The target is a bacterial pentapeptide repeat-containing protein.

Target sequence: MVVILNKKSAPTKTSLMARKAIDEDEDEEDEDFSDEEEEEEGISEMRSSEIDSDEAKPKTLTRKEAIDILQTTRDFSKMDFRKANLAKLDFSNCNFETSNLSYVNFKDSNLEGCNFTNASLWNANLEGANLTRANLEDADLDYTKLRGAILYRANVRRATLPTDLIPREEILRSINEGTKVNR

Starting minibinder: QELTEAEYRRRIAELKQLLSESMKSDKPLTNAEWIAVMQAIKELRRRLKRVRRRARGVSDDEDPDDFDDDDLQ

Predicted complex (target, then binder):
Amino acid sequence: MVVILNKKSAPTKTSLMARKAIDEDEDEEDEDFSDEEEEEEGISEMRSSEIDSDEAKPKTLTRKEAIDILQTTRDFSKMDFRKANLAKLDFSNCNFETSNLSYVNFKDSNLEGCNFTNASLWNANLEGANLTRANLEDADLDYTKLRGAILYRANVRRATLPTDLIPREEILRSINEGTKVNR
Amino acid sequence: QELTEAEYRRRIAELKQLLSESMKSDKPLTNAEWIAVMQAIKELRRRLKRVRRRARGVSDDEDPDDFDDDDLQ
Repeated sequence: MVVILNKKSAPTKTSLMARKAIDEDEDEEDEDFSDEEEEEEGISEMRSSEIDSDEAKPKTLTRKEAIDILQTTRDFSKMDFRKANLAKLDFSNCNFETSNLSYVNFKDSNLEGCNFTNASLWNANLEGANLTRANLEDADLDYTKLRGAILYRANVRRATLPTDLIPREEILRSINEGTKVNR
Repeated sequence: QELTEAEYRRRIAELKQLLSESMKSDKPLTNAEWIAVMQAIKELRRRLKRVRRRARGVSDDEDPDDFDDDDLQ
């Protein structure tokens, strides 16, 4: 029944608030921004059905769970590590695509070669982190702390970088020359 | 149809406030909700950049990113 597909995507309360903020701007913009993308990936429901979906609070993952993943798949994609303390760990070549890493502590961690495509690093602490060759395409690094970090050959295409806090030229110098960010 | 730069900035600030207050709340946003707000902020930033480029006479066909691809590799 085609009608059923049209009814399965009930947006969350926050998704409605985000749309309301945009819709007052646009009135009748494209429906593609409805965040049902997670529902599309939820088609492999065996992942979401394996977990008790009746959680009252957001389930965020811990440092211990991150260490377990480092020793197995090294795949952190689409996971929620908000506020986790992930300092001084070696995540080299890990996959963080589309992960929620807002407020995470990555201080002095090795993030070389990591995939952060579409990840949220909003308010993360990246001080002293090694982001050499990291893919930050479409990532949100607004309000990140970057003092001492190295961005040598990082891909920052369409990334939101904390250029209100750190001069654009400083970030570019780190990308091109491998210097430590001095802010 | 497009808003002013100031109006886009205001709406982005409101969404950022929502994220900030969520971190202090006893009822924080779920991961899906957080991502939805971040995507809304990202879209508003794209529109803000477009408005700024048009105000300066720069074509929208140019890459709206803040960094030149030639500088990245």

Every structure and every effect on binding described here was computed, and none was measured.

The first variant, made from the starting design as the baseline, carried W34S. In the binder's second helix, W34 lay against target R82, S102, Y103 and W122 and hydrogen-bonded to S102. Swapping in serine gave a weaker predicted binder, and the mutation was dropped. The variant could not be placed reliably on the target. Serine probably left bare a surface that the broad indole ring had covered.

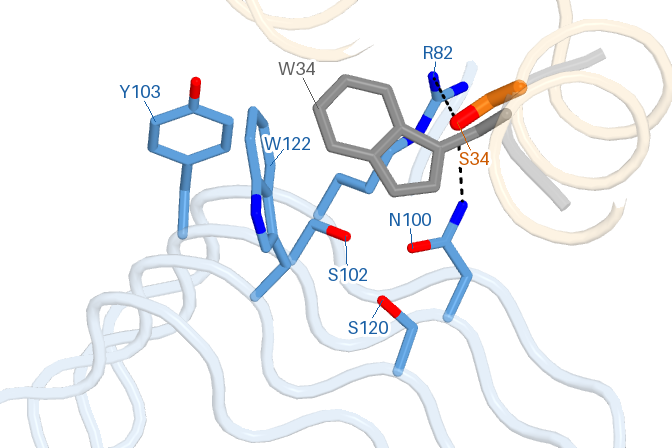
W34S beside target R82, S102, Y103 and W122, with the old side chain gray, the new one orange and target residues blue. Here and below, any dashes link polar atoms that lie close in one sampled model; a bond that most other predictions lack is treated as absent in the text.

R45H altered a second-helix arginine that formed salt bridges with target D140 and D142 and rested on T160. With histidine in place, the binder was predicted to bind worse, so arginine stayed. The binder moved, and H45 only grazed D142. Shorter and mostly uncharged, histidine was likely a poor partner for the two carboxylates.

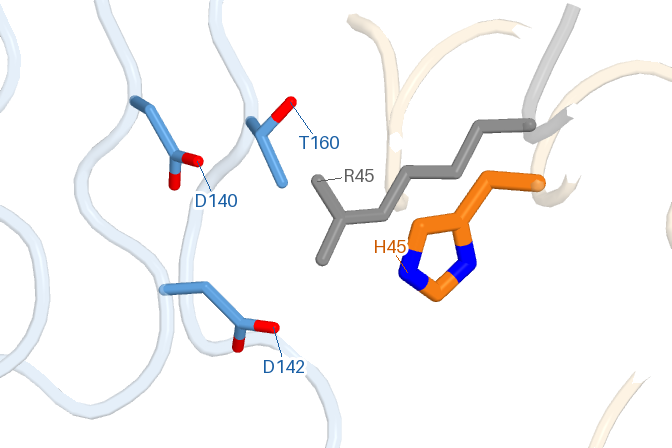
R45H with target D140, D142 and T160.

In the first helix, S20D replaced a serine that brushed target Y103 and W122. The variant was expected to bind about as well as the baseline and was not kept. D20 hydrogen-bonded to Y103 and binder M23 reached target R82, but binder W34 and M38 lost contact with Y103 and W122, respectively. The gains and losses may have cancelled.

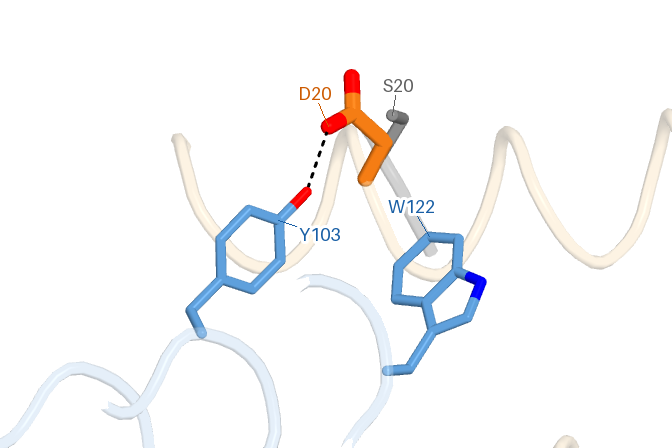
S20D with target Y103 and W122.

F67Y added a hydroxyl to a ring in the binder's C-terminal loop that nestled among target L161, R168, I171 and L172. Compared with the baseline, it ranked about equally for predicted binding, and phenylalanine was retained. In an altered pose, Y67 only skimmed target V156, R157, R158 and R168. That the looser fit cost so little suggested this loop contact was not decisive.

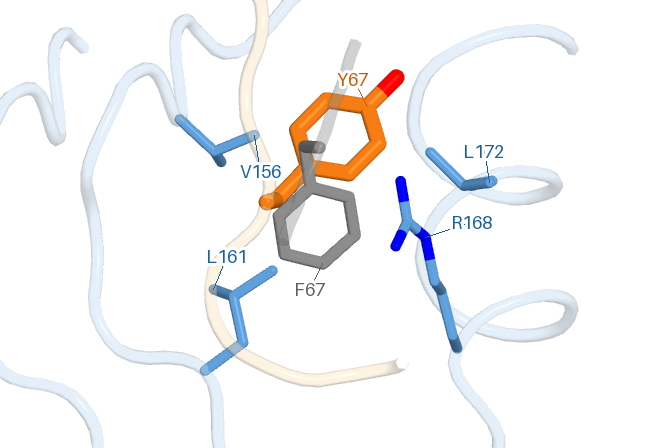
F67Y with target V156, L161, R168 and L172, the old binder superimposed on the new pose.

The next variant combined N31K and Q39L in the second helix. N31 touched target D80 and hydrogen-bonded to N100, while Q39 had no lasting contact. The pair made a far weaker predicted binder and was discarded. No dependable complex emerged. Loss of the asparagine's short polar link was a plausible cause, but neither mutation was tested alone.

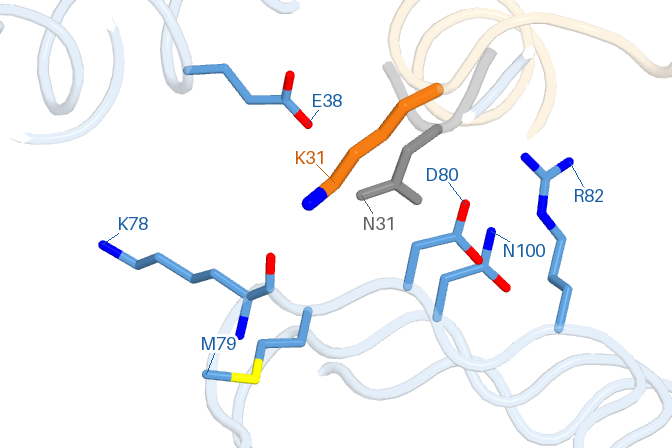
N31K, superimposed on the earlier design's pose, with target K78, D80, R82 and N100.

L15A shortened a first-helix leucine that leaned on target A21. With alanine there, predicted binding was much the same, and the baseline stood. The binder settled differently, with A15 making no consistent contact, so the leucine's small hydrophobic contact appeared dispensable.

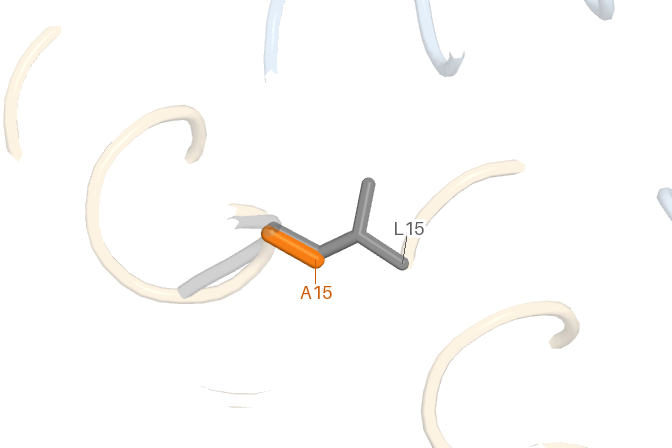
L15A, with the old binder superimposed on the new pose and no target residue near enough to draw.

K42W replaced a second-helix lysine that hydrogen-bonded to target N118 and the backbone of D138. This variant was expected to bind less tightly than the baseline and was set aside. Its position on the target was uncertain. A rigid indole probably could not reproduce the bonds made by an amino group at the tip of a flexible chain.

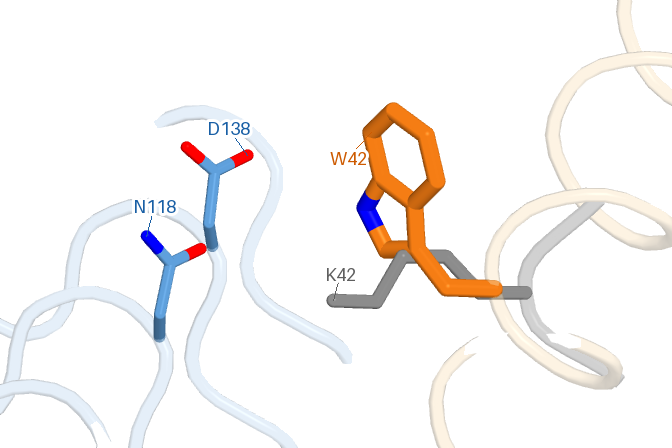
K42W with target N118 and D138.

Y8F removed the hydroxyl from a first-helix tyrosine lying against target D25. It ranked about level with the baseline for predicted binding and was not adopted. The pose changed and F8 had no stable partner, implying that the tyrosine's contact had contributed little.

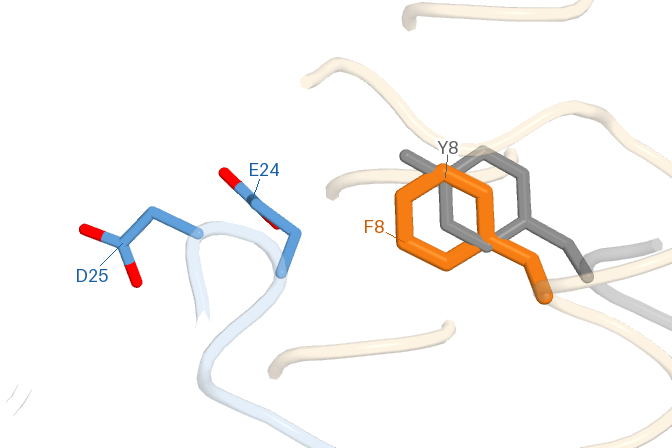
Y8F with target E24 and D25.

K42D and R45V together changed the lysine bonded to target N118 and D138 and the arginine paired with D140 and D142. These swaps produced a far weaker predicted binder, and both were rejected. The modelling yielded no trustworthy arrangement. Removing two positive charges and adding a negative one probably suited this acidic patch badly, consistent with the earlier single mutations at both positions.

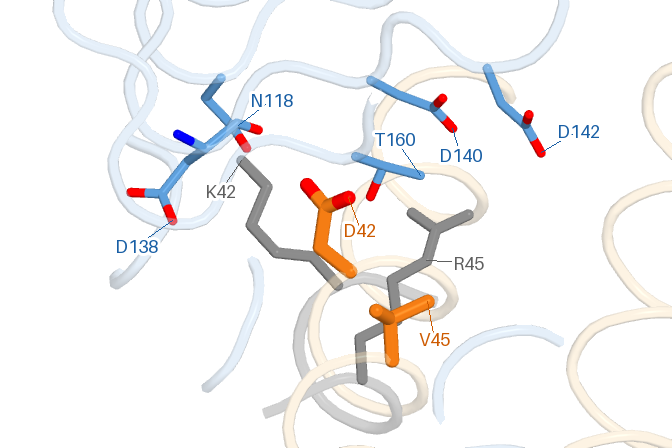
K42D and R45V with target N118, D138, D140, D142 and T160.

L19E was paired with R47M. L19, in the first helix, sat against target W122, and R47, in the second, formed a salt bridge with target D25. With both mutations in place, the binder was predicted to bind worse, and neither was kept. Its docking was unresolved. A carboxylate replacing a hydrophobic contact, the lost ion pair, or both could have been responsible.

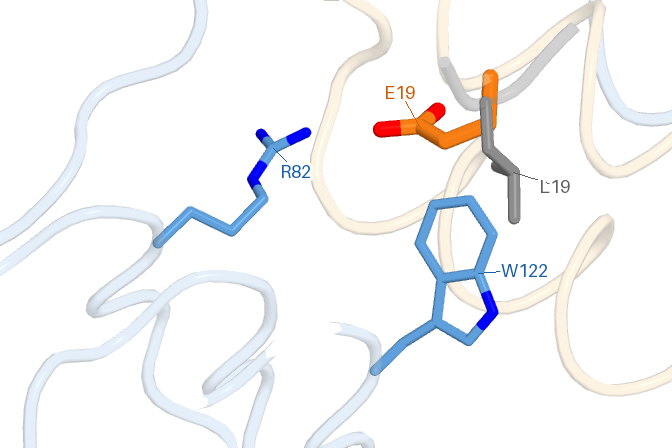
L19E, superimposed on the earlier design's pose, with target R82 and W122.

Another variant joined M23A with I41K. First-helix M23 lay against target K83 and Y103, whereas second-helix I41 had no regular partner. The variant was expected to bind more tightly and became the new baseline. K41 formed salt bridges with target D140 and D142, and A23 stayed against Y103 while its backbone hydrogen-bonded to K83. As the binder resettled, its W34 and M38 engaged target S120 and its K42 moved against D138. Binder W34 drew away from target R82 and Y103, and binder K16 from target Y143. Added charge complementarity was a likely contributor, though the smaller residue at 23 may also have helped.

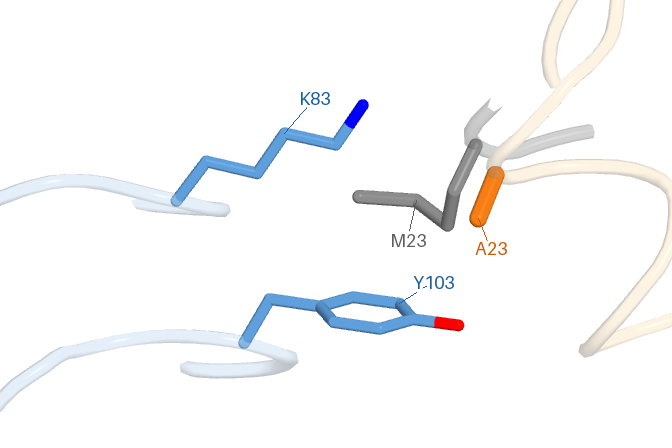
M23A with target K83 and Y103.

On this background came R10Q and K42A. First-helix R10 made no persistent contact, while K42 now had a salt bridge to target D138 alongside its hydrogen bonds. Against the baseline, the variant ranked far lower for predicted binding and was abandoned. No credible binding mode was found. Given the result for K42W, loss of the lysine was the likelier cause, although R10Q could not be excluded.

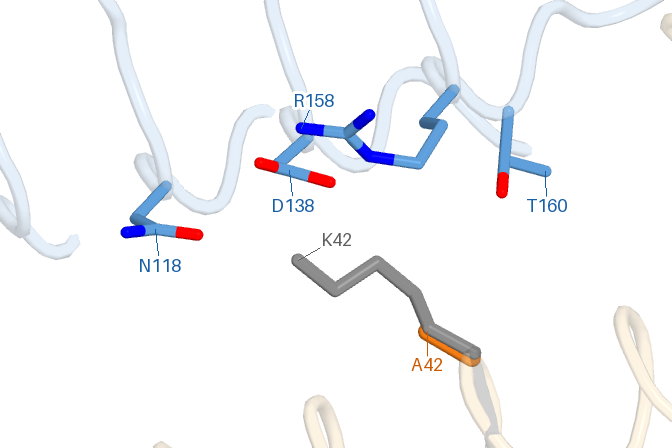
K42A, superimposed on the earlier design's pose, with target N118, D138, R158 and T160.

K41H changed the lysine that bridged target D140 and D142. Histidine here gave a far weaker predicted binder, so lysine remained. The complex was no longer well defined. This single mutation supported the inference that position 41 needed reach and a dependable positive charge to serve the two aspartates.

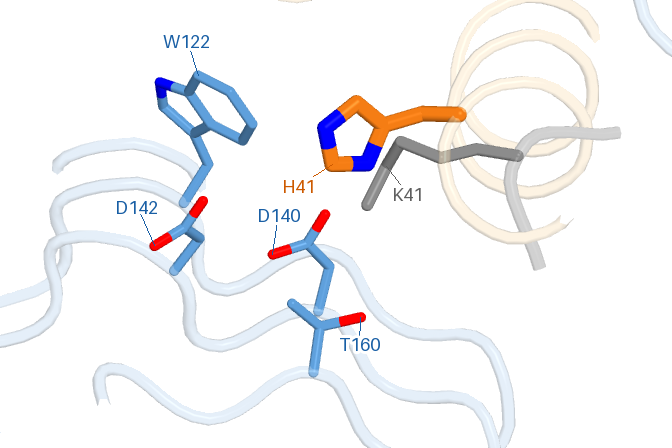
K41H with target W122, D140, D142 and T160.

I35M altered a second-helix isoleucine that lightly brushed target T98, S99, N118 and S120. With methionine in place, the binder was predicted to bind better, and this variant became the baseline. In an adjusted pose, M35 lay firmly against T98 and N100. Its longer, unbranched chain probably fitted a surface that isoleucine had struggled to reach.

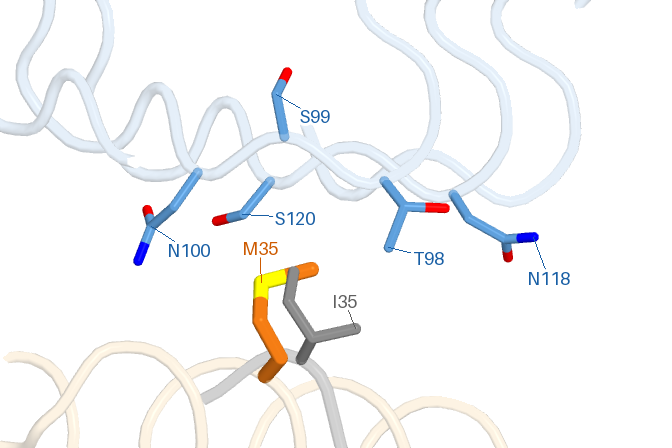
I35M with target T98, S99, N100, N118 and S120.

L29A and K42I were then made together. L29, in the loop between the helices, hydrogen-bonded to target R82 through its backbone, and K42 still bonded to target N118 and D138. The variant was expected to bind less tightly than the baseline and was not carried forward. A29 preserved the backbone bond, but I42 only grazed D138 and T160. The displaced binder gained contacts from its M35 to target S120 and its D69 to target T163, while losing the salt bridge from its K16 to target D142 and the bond from its A23 to target K83. The missing lysine again seemed the likelier explanation, though L29A was not tested separately.

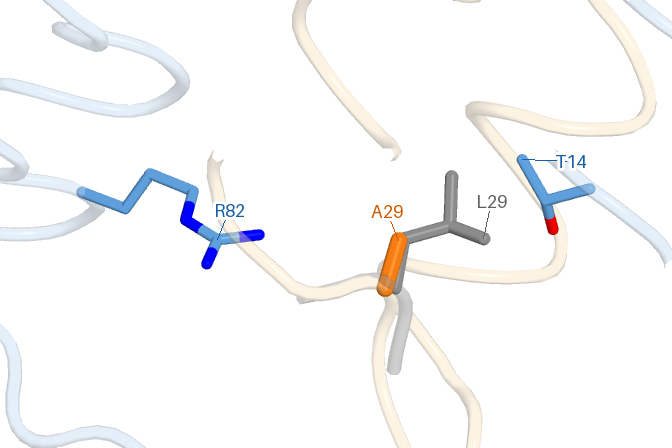
L29A with target T14 and R82.

A23P was combined with P64V. A23 touched target Y103 and made a backbone hydrogen bond to K83, while P64, in the C-terminal loop, had no sustained contact. The variant ranked about equally with the baseline for predicted binding, and neither mutation was retained. In a changed pose, P23 kept the Y103 contact without the bond to K83, and V64 still found no partner. That backbone bond therefore appeared inessential.

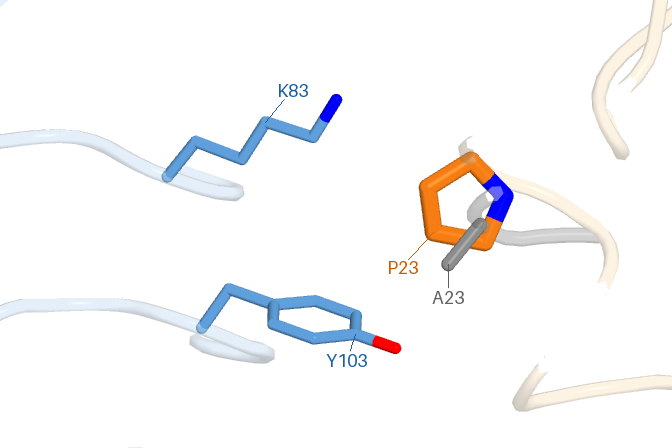
A23P with target K83 and Y103.

The best design carried M23A, I35M and I41K. It ranked far above the starting design for predicted binding, and its interface was modelled with confidence.

Final minibinder: QELTEAEYRRRIAELKQLLSESAKSDKPLTNAEWMAVMQAKKELRRRLKRVRRRARGVSDDEDPDDFDDDDLQ

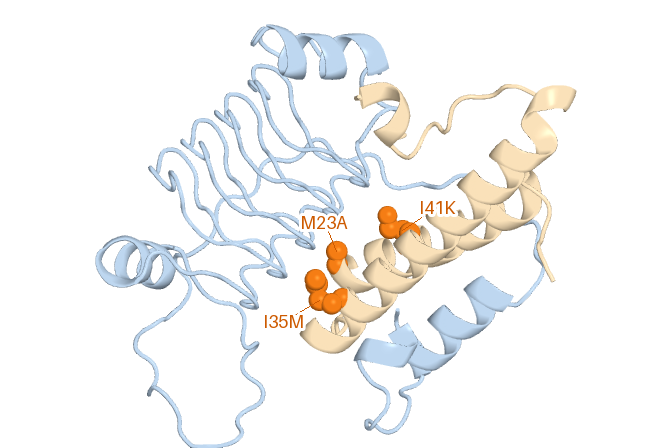
The final complex, with the target pale blue, the binder pale orange and side chains differing from the start as orange spheres.

The predictions favored a binder anchored by its second helix, with long, positively charged side chains facing the target's acidic patch. Binder K41 paired with target D140 and D142, and binder K42 bonded to target N118 and D138. Arginine was also preferred to histidine at 45, although in the final model it rested on target T160 without its original salt bridges. Further along the same face, the predictions favored tryptophan at 34, against target S102, S120 and W122, and flexible methionine at 35, against target T98 and N100.

Evidence for keeping binder N31, L19 and R47 was weaker, since it came only from double mutations. Positions 8, 15, 20 and 67 tolerated the replacements tried, as did 23 and 64 when changed together. The changes to avoid, by these predictions, were shrinking W34, substituting histidine at 41 or 45, and giving up K42, whose aromatic, acidic, small and branched replacements all appeared in variants with weaker predicted binding.